# Reading a nanobody interface on RQC P-site tRNA stabilizing factor

The surface this nanobody covers on RQC P-site tRNA stabilizing factor spans helices, strands and loops, mixing basic side chains with aromatic and aliphatic ones. The structures are models, and every effect on binding comes from calculation rather than experiment.

Target sequence: MRLDKYLKVSRLIKRRTVANEACDAGRVMINGRPAKASADIKPGDSITISFGNREVKVEVLSVQETVRKEEAKEMFRYL

Starting nanobody: QVQLQESGGGLVQAGGSLRLTCALSERLSINTSYGWFRQPPGKEREFVASLFSRIGLIHYTDSVKGRFTISRDNAENTLYLQMNSLKTEDTAVYYCAAGDAVYATRPEDFDYWGQGTQVTVSS

A model of the two together, with the target as the first chain:
């Protein structure tokens, strides 16, 4: 699944255009490396999202094309 | 389902201050975004401020930066908006909101909404 789509579907960043812009700005990393919005995400990957001097880190638990709001919380865990 | 209730609105002179309160009916996880929105007369609902609890991430719309402060009291399960140096342009119905998106600045980023409280700033 594309990284920008994963961020939207998991509800970490609900708007895909915002997720895409964050990736293009180098604010999103997969496994410690900056990632493009088109990068492929898989279970076991670590995602870090930077907001200035603050960051959110999650582990990918599952990837699904369509999920309900309640199921989105189960797609990842906060690190 | 969590319920949100705003209070603290009212009539205030320009240059004055007002503190809005949003009471939540149950505790939400640390991974919650809280927001304030407002609807000026005859206009669409617009973003004011947001707070993502886990990392203390705060955003403000440009027109309120330096004048408004979003904060949360975990012990009382309450969200606040401190509004200083009020202007007539701040006149609106103010809504509090909650959801689980990390970067949350639009109405669709929030799942739960309060009923609104009127703020009127007179010149």

Numbering runs sequentially along each chain, not by an antibody scheme. Each mutant carries one substitution in the binder and is compared with the template, the best design so far.

## 1. V102->I

In CDR3, V102 packs against target L12 and F51 and shares a backbone hydrogen bond with L12. What verdict would you predict for V102->I?

Neutral; predicted binding is flat, and the template stays. Isoleucine keeps target F51 and reaches V56 but loses its L12 contacts, apparently an even trade.

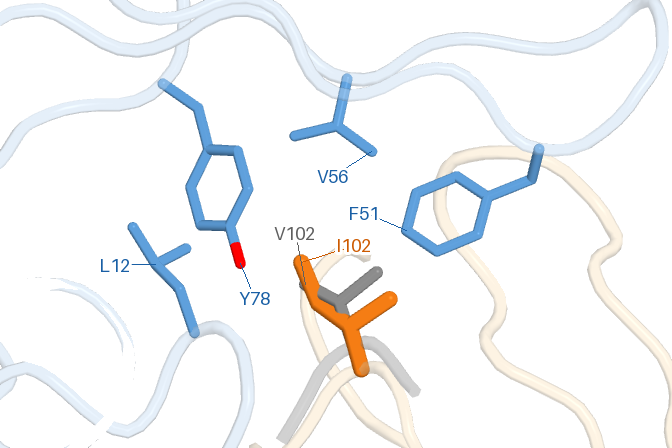
V102->I beside target L12, F51, V56 and Y78, with the old side chain gray, the new one orange and target residues blue. Each close-up shows one of several predicted models, with close polar atoms joined by dashes; a bond that most other predictions lack is treated as absent in the text.

## 2. N31->S

N31, in CDR1, rests against target Y78. Gain, loss or no change in predicted binding from N31->S?

Loss, so the template stays. Serine still meets Y78, but binder R54 loses its hydrogen bond to the target's L79 backbone. Asparagine may help position that arginine.

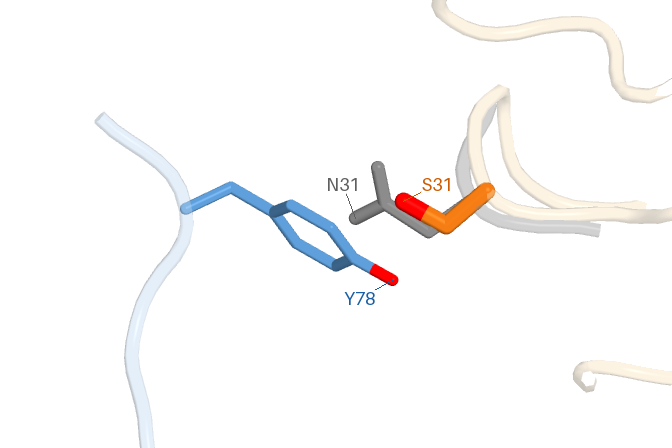
N31->S near target Y78.

## 3. I55->E

In CDR2, I55 lies against target E55 and V56, and its backbone hydrogen-bonds to target R54. Is the binder predicted to be worse than the template after I55->E?

Yes, far worse, and the mutant is dropped. No reliable pose emerges, but a carboxylate probably suits neither the acidic nor the hydrophobic neighbor.

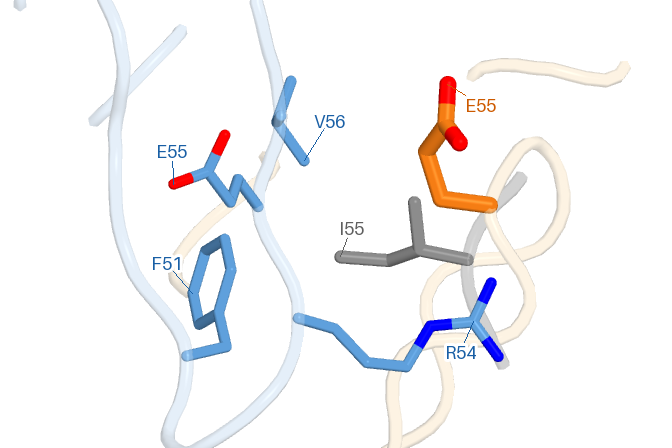
I55->E among target F51, R54, E55 and V56.

## 4. L57->F

L57, also in CDR2, contacts target F51. If L57->F were made, would predicted binding suffer?

Yes, it would, and leucine stays. The ring still meets F51, while binder F52 gains target V56 and binder I55 gains target F51. These added contacts do not explain the loss.

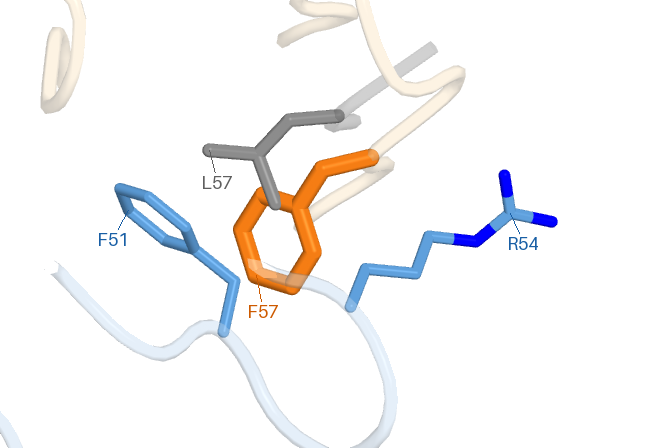
L57->F near target F51 and R54.

## 5. I55->N

Suppose I55->N replaced the isoleucine lying against target E55 and V56. Would you expect a poorer binder?

Yes, a much poorer one in the prediction, with no trustworthy pose; the template stands. Asparagine is uncharged, so losing hydrophobic packing may be what it shares with glutamate.

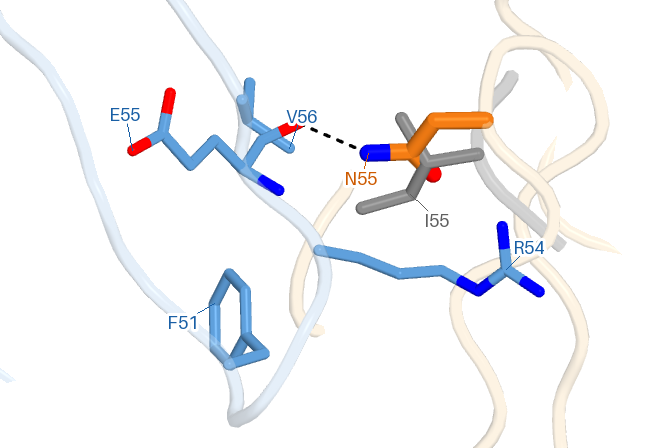
I55->N among target F51, R54, E55 and V56.

## 6. D100->S

D100, in CDR3, sits against target K73 without forming a salt bridge. What is your verdict on D100->S?

Favorable; predicted binding goes up, and this mutant becomes the template. Serine only grazes target R11, K73 and Y78. Perhaps aspartate pays to shed water without earning an ion pair in return.

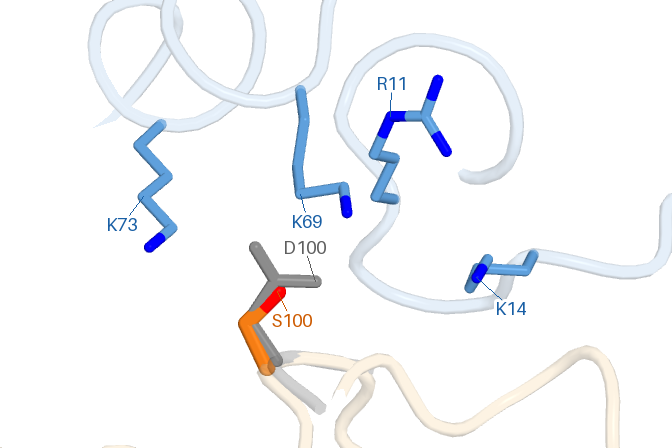
D100->S with target R11, K14, K69 and K73.

## 7. R54->G

The binder's R54, in CDR2, leans on target Y78 and hydrogen-bonds to the L79 backbone. Gain, loss or no change from R54->G?

A large predicted loss, so arginine stays. The pose becomes uncertain. Glycine has no side chain to cover the ring or reach L79, which likely matters.

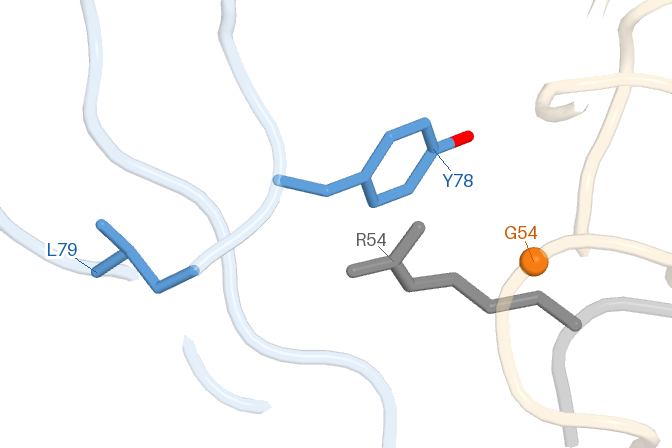
R54->G beside target Y78 and L79.

## 8. F52->E

In the template's CDR2, F52 nestles against target V56 and Y78. Is the binder expected to be worse after F52->E?

Yes, predicted binding is far worse, and the template is kept. The complex cannot be modelled with confidence; burying a charge against these residues is probably costly.

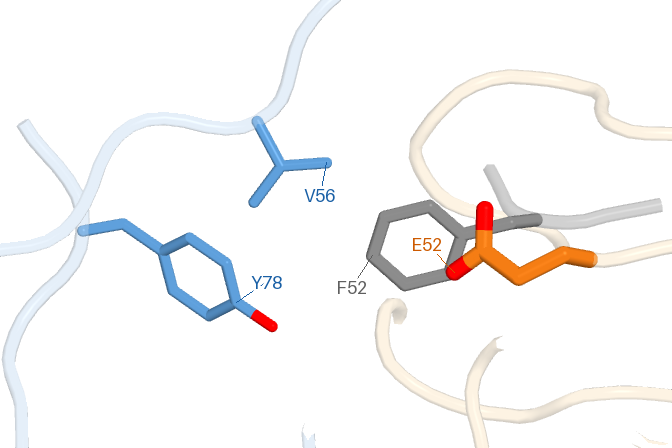
F52->E beside target V56 and Y78.

## 9. R106->Y

R106, in CDR3, presses against target R15, putting like charges close together. Would R106->Y make predicted binding suffer?

Yes, and the mutant is set aside. Tyrosine still contacts R15, and binder E108 gains a salt bridge to it. But binder T105 and D109 lose their polar bonds to R15, and binder D111 loses its bridge to target K14. The ring seems to disturb this network.

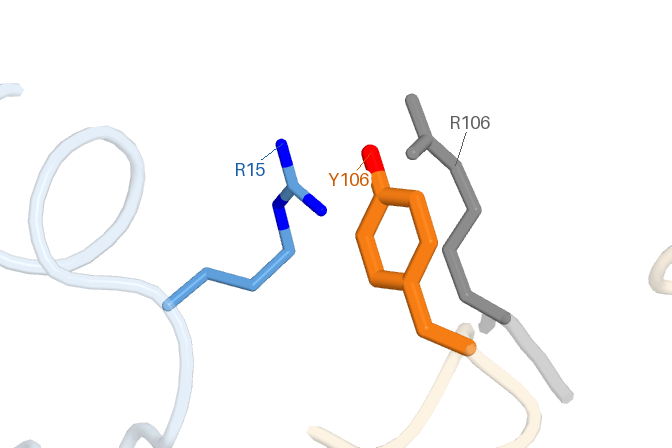
R106->Y beside target R15.

## 10. R54->P

Suppose R54->P replaced the binder arginine that contacts target Y78 and L79. Would the binder become poorer?

Yes, it is predicted to be much poorer, and the template stands. No dependable pose is found. Like glycine, proline lacks arginine's reach, and it may also strain the loop.

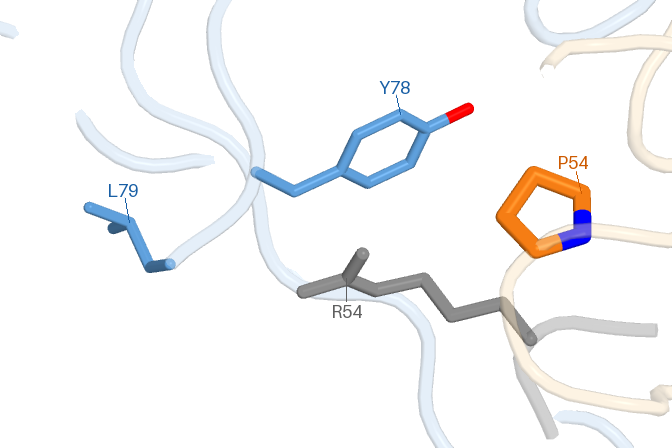
R54->P beside target Y78 and L79.

## 11. D109->G

D109, in CDR3, forms a salt bridge with target R15. What verdict would you give D109->G?

Strongly unfavorable; predicted binding drops steeply, so aspartate stays. The mutant's placement is doubtful, but losing the ion pair is a likely cause.

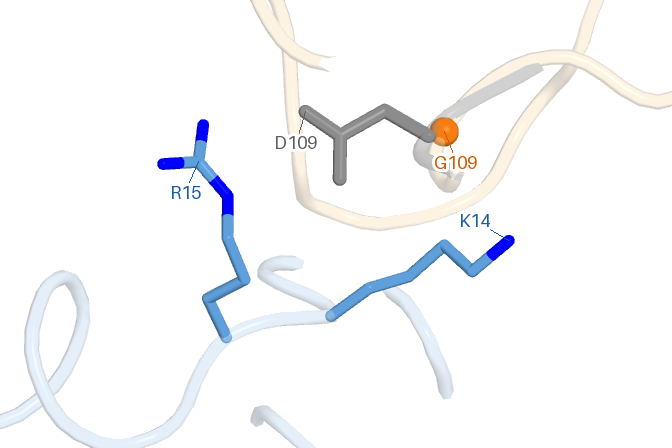
D109->G, laid onto the earlier design's pose, with target K14 and R15.

## 12. I55->V

Binder I55 touches target E55 and V56, with a backbone hydrogen bond to target R54. Gain, loss or no change from I55->V?

A predicted loss, and isoleucine stays. Valine keeps the hydrogen bond and V56, but packs against target R54 instead of E55. It fares better than the polar replacements, suggesting that hydrophobicity matters most and length refines the fit.

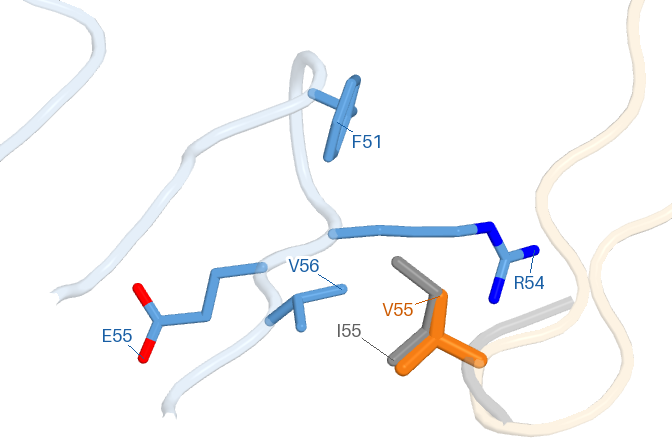
I55->V among target F51, R54, E55 and V56.

## 13. R106->A

Binder R106 holds its positive charge close to target R15. Is the binder predicted to be worse after R106->A?

No, it is predicted to bind better and becomes the template. Alanine still touches R15, though binder D111 loses a salt bridge to target K69. Tyrosine also removed the charge, so the benefit probably comes from relieving repulsion with a side chain small enough to spare the bonds around R15.

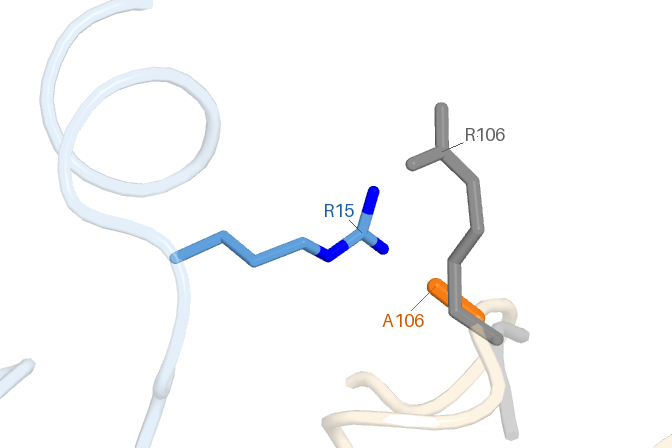
R106->A beside target R15.

## 14. D109->F

Binder D109 still pairs with target R15. If D109->F were made, would predicted binding suffer?

Yes, severely, leaving no credible pose; the template is kept. With both glycine and phenylalanine faring badly, the missing carboxylate is a simpler explanation than size.

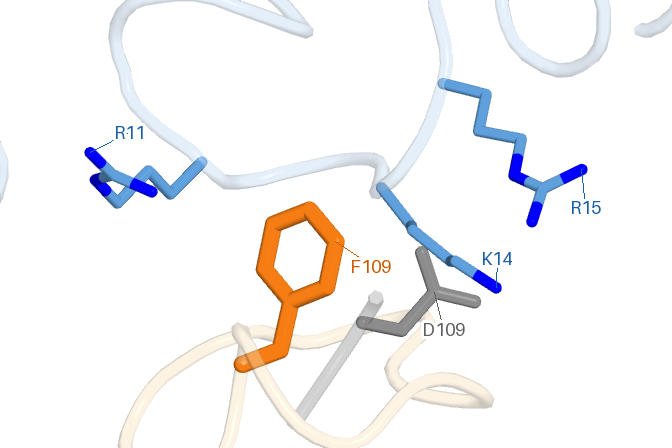
D109->F near target R11, K14 and R15.

## 15. Y103->S

Y103, in CDR3, packs against target V18 and F51. Suppose Y103->S were present: would you expect a poorer binder?

Yes, the prediction is poorer, and tyrosine stays. Serine retains F51 but loses V18, presumably being too short to span both.

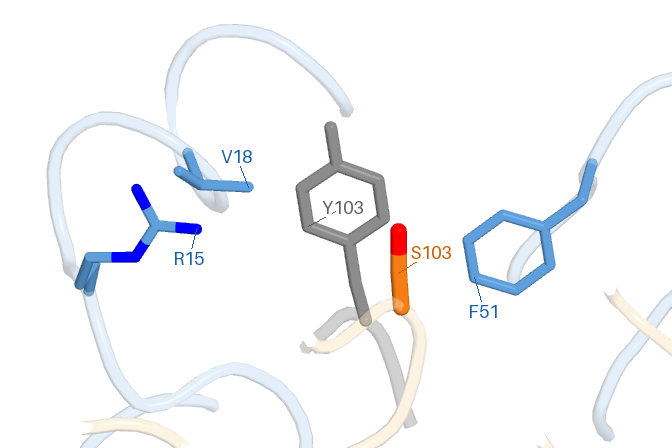
Y103->S near target R15, V18 and F51.

## 16. E108->F

E108, in CDR3, lies against target R15, and its backbone hydrogen-bonds to target K14. What verdict would you give E108->F?

Neutral; predicted binding is about level, and the template is unchanged. Phenylalanine keeps the hydrogen bond and rests on both K14 and R15. A bond made through the backbone may explain this tolerance.

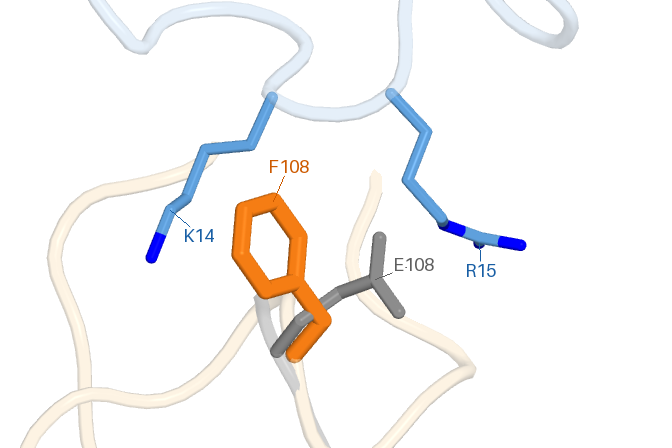
E108->F beside target K14 and R15.

## 17. T105->Y

T105, in CDR3, hydrogen-bonds to target R15. Gain, loss or no change from T105->Y?

A large predicted loss, so threonine stays. Tyrosine merely brushes R15, and packing shifts: binder I55 trades target E55 for F51, binder V102 trades target V56 for L12, and binder Y103 gains target I13. The ring probably cannot place its hydroxyl where threonine does.

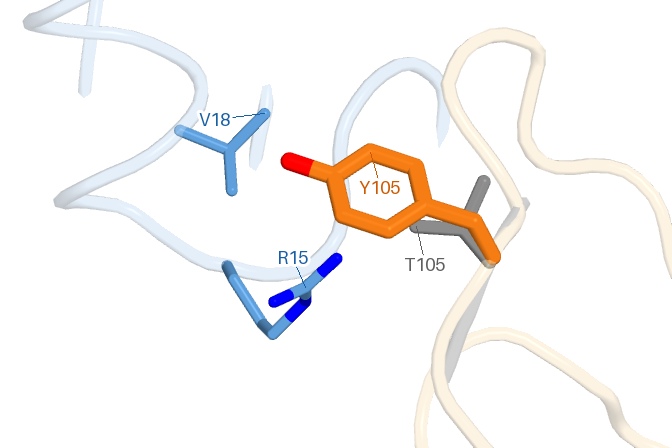
T105->Y near target R15 and V18.

## 18. F52->L

Binder F52 sets its ring against target V56 and Y78. Is the binder expected to be worse after F52->L?

Yes, predicted binding is worse, and the template holds. Leucine loses Y78 and only skims target F51 and V56. Binder I55 moves from target E55 to F51, binder V102 gains target L12, and binder G56 adds a backbone hydrogen bond to target R54. Leucine outdoes glutamate, but an aromatic ring seems to fill this spot better.

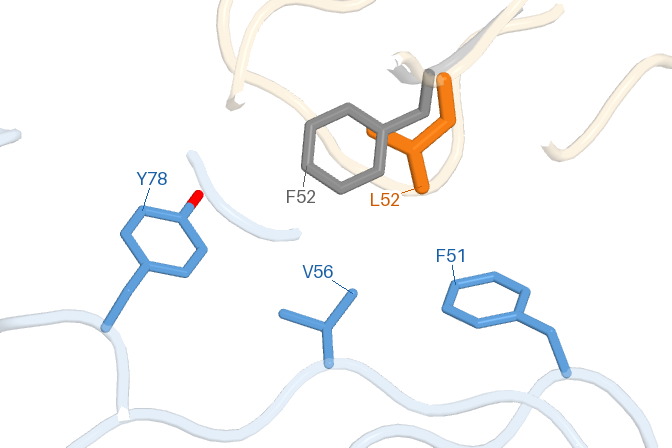
F52->L near target F51, V56 and Y78.

## 19. S100->T

Binder S100 lightly touches target R11, K73 and Y78. Would S100->T make predicted binding suffer?

No, it would hold about steady, and serine stays. Threonine makes the same faint contacts, suggesting that either small, neutral side chain serves.

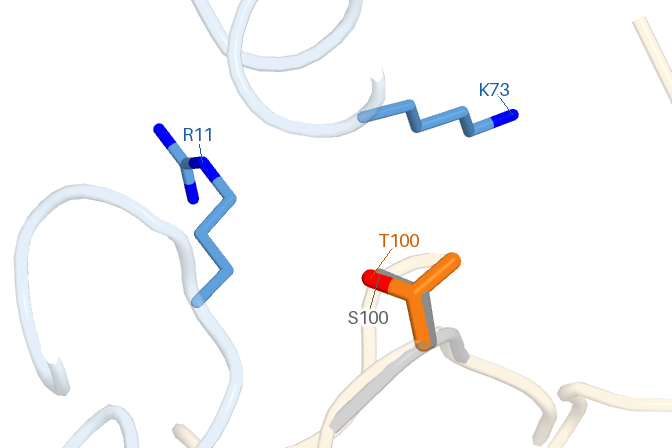
S100->T near target R11 and K73.

## What this target wants

The best design carries D100->S and R106->A. It is predicted to bind far better than the start, with a confidently modelled interface.

Final nanobody: QVQLQESGGGLVQAGGSLRLTCALSERLSINTSYGWFRQPPGKEREFVASLFSRIGLIHYTDSVKGRFTISRDNAENTLYLQMNSLKTEDTAVYYCAAGSAVYATAPEDFDYWGQGTQVTVSS

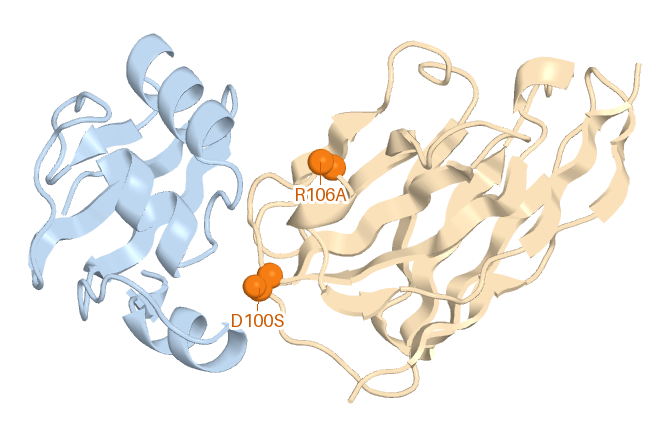
The final complex, with the target pale blue, the binder pale orange and the side chains that differ from the start as orange spheres.

Across the target's hydrophobic patch of V18, F51, V56 and Y78, the predictions favor well-fitted packing from the binder: aromatic F52 and Y103, aliphatic I55 and L57, and valine or isoleucine at 102. Binder R54 should keep its reach to target Y78 and L79, with N31 as its apparent support.

At the target's basic K14 and R15, the predictions favor binder D109 for a salt bridge, T105 for a hydrogen bond and a small, uncharged residue at 106. Binder D111 also pairs with K14, though it is never varied. Position 100 does better small and neutral, while 108 accepts glutamate or phenylalanine.

The predictions argue against polar replacements at binder positions 52 and 55, shorter side chains at 52, 54, 55 and 103, losing the acid at 109, positive charge at 106, and bulky rings at 57, 105 or 106.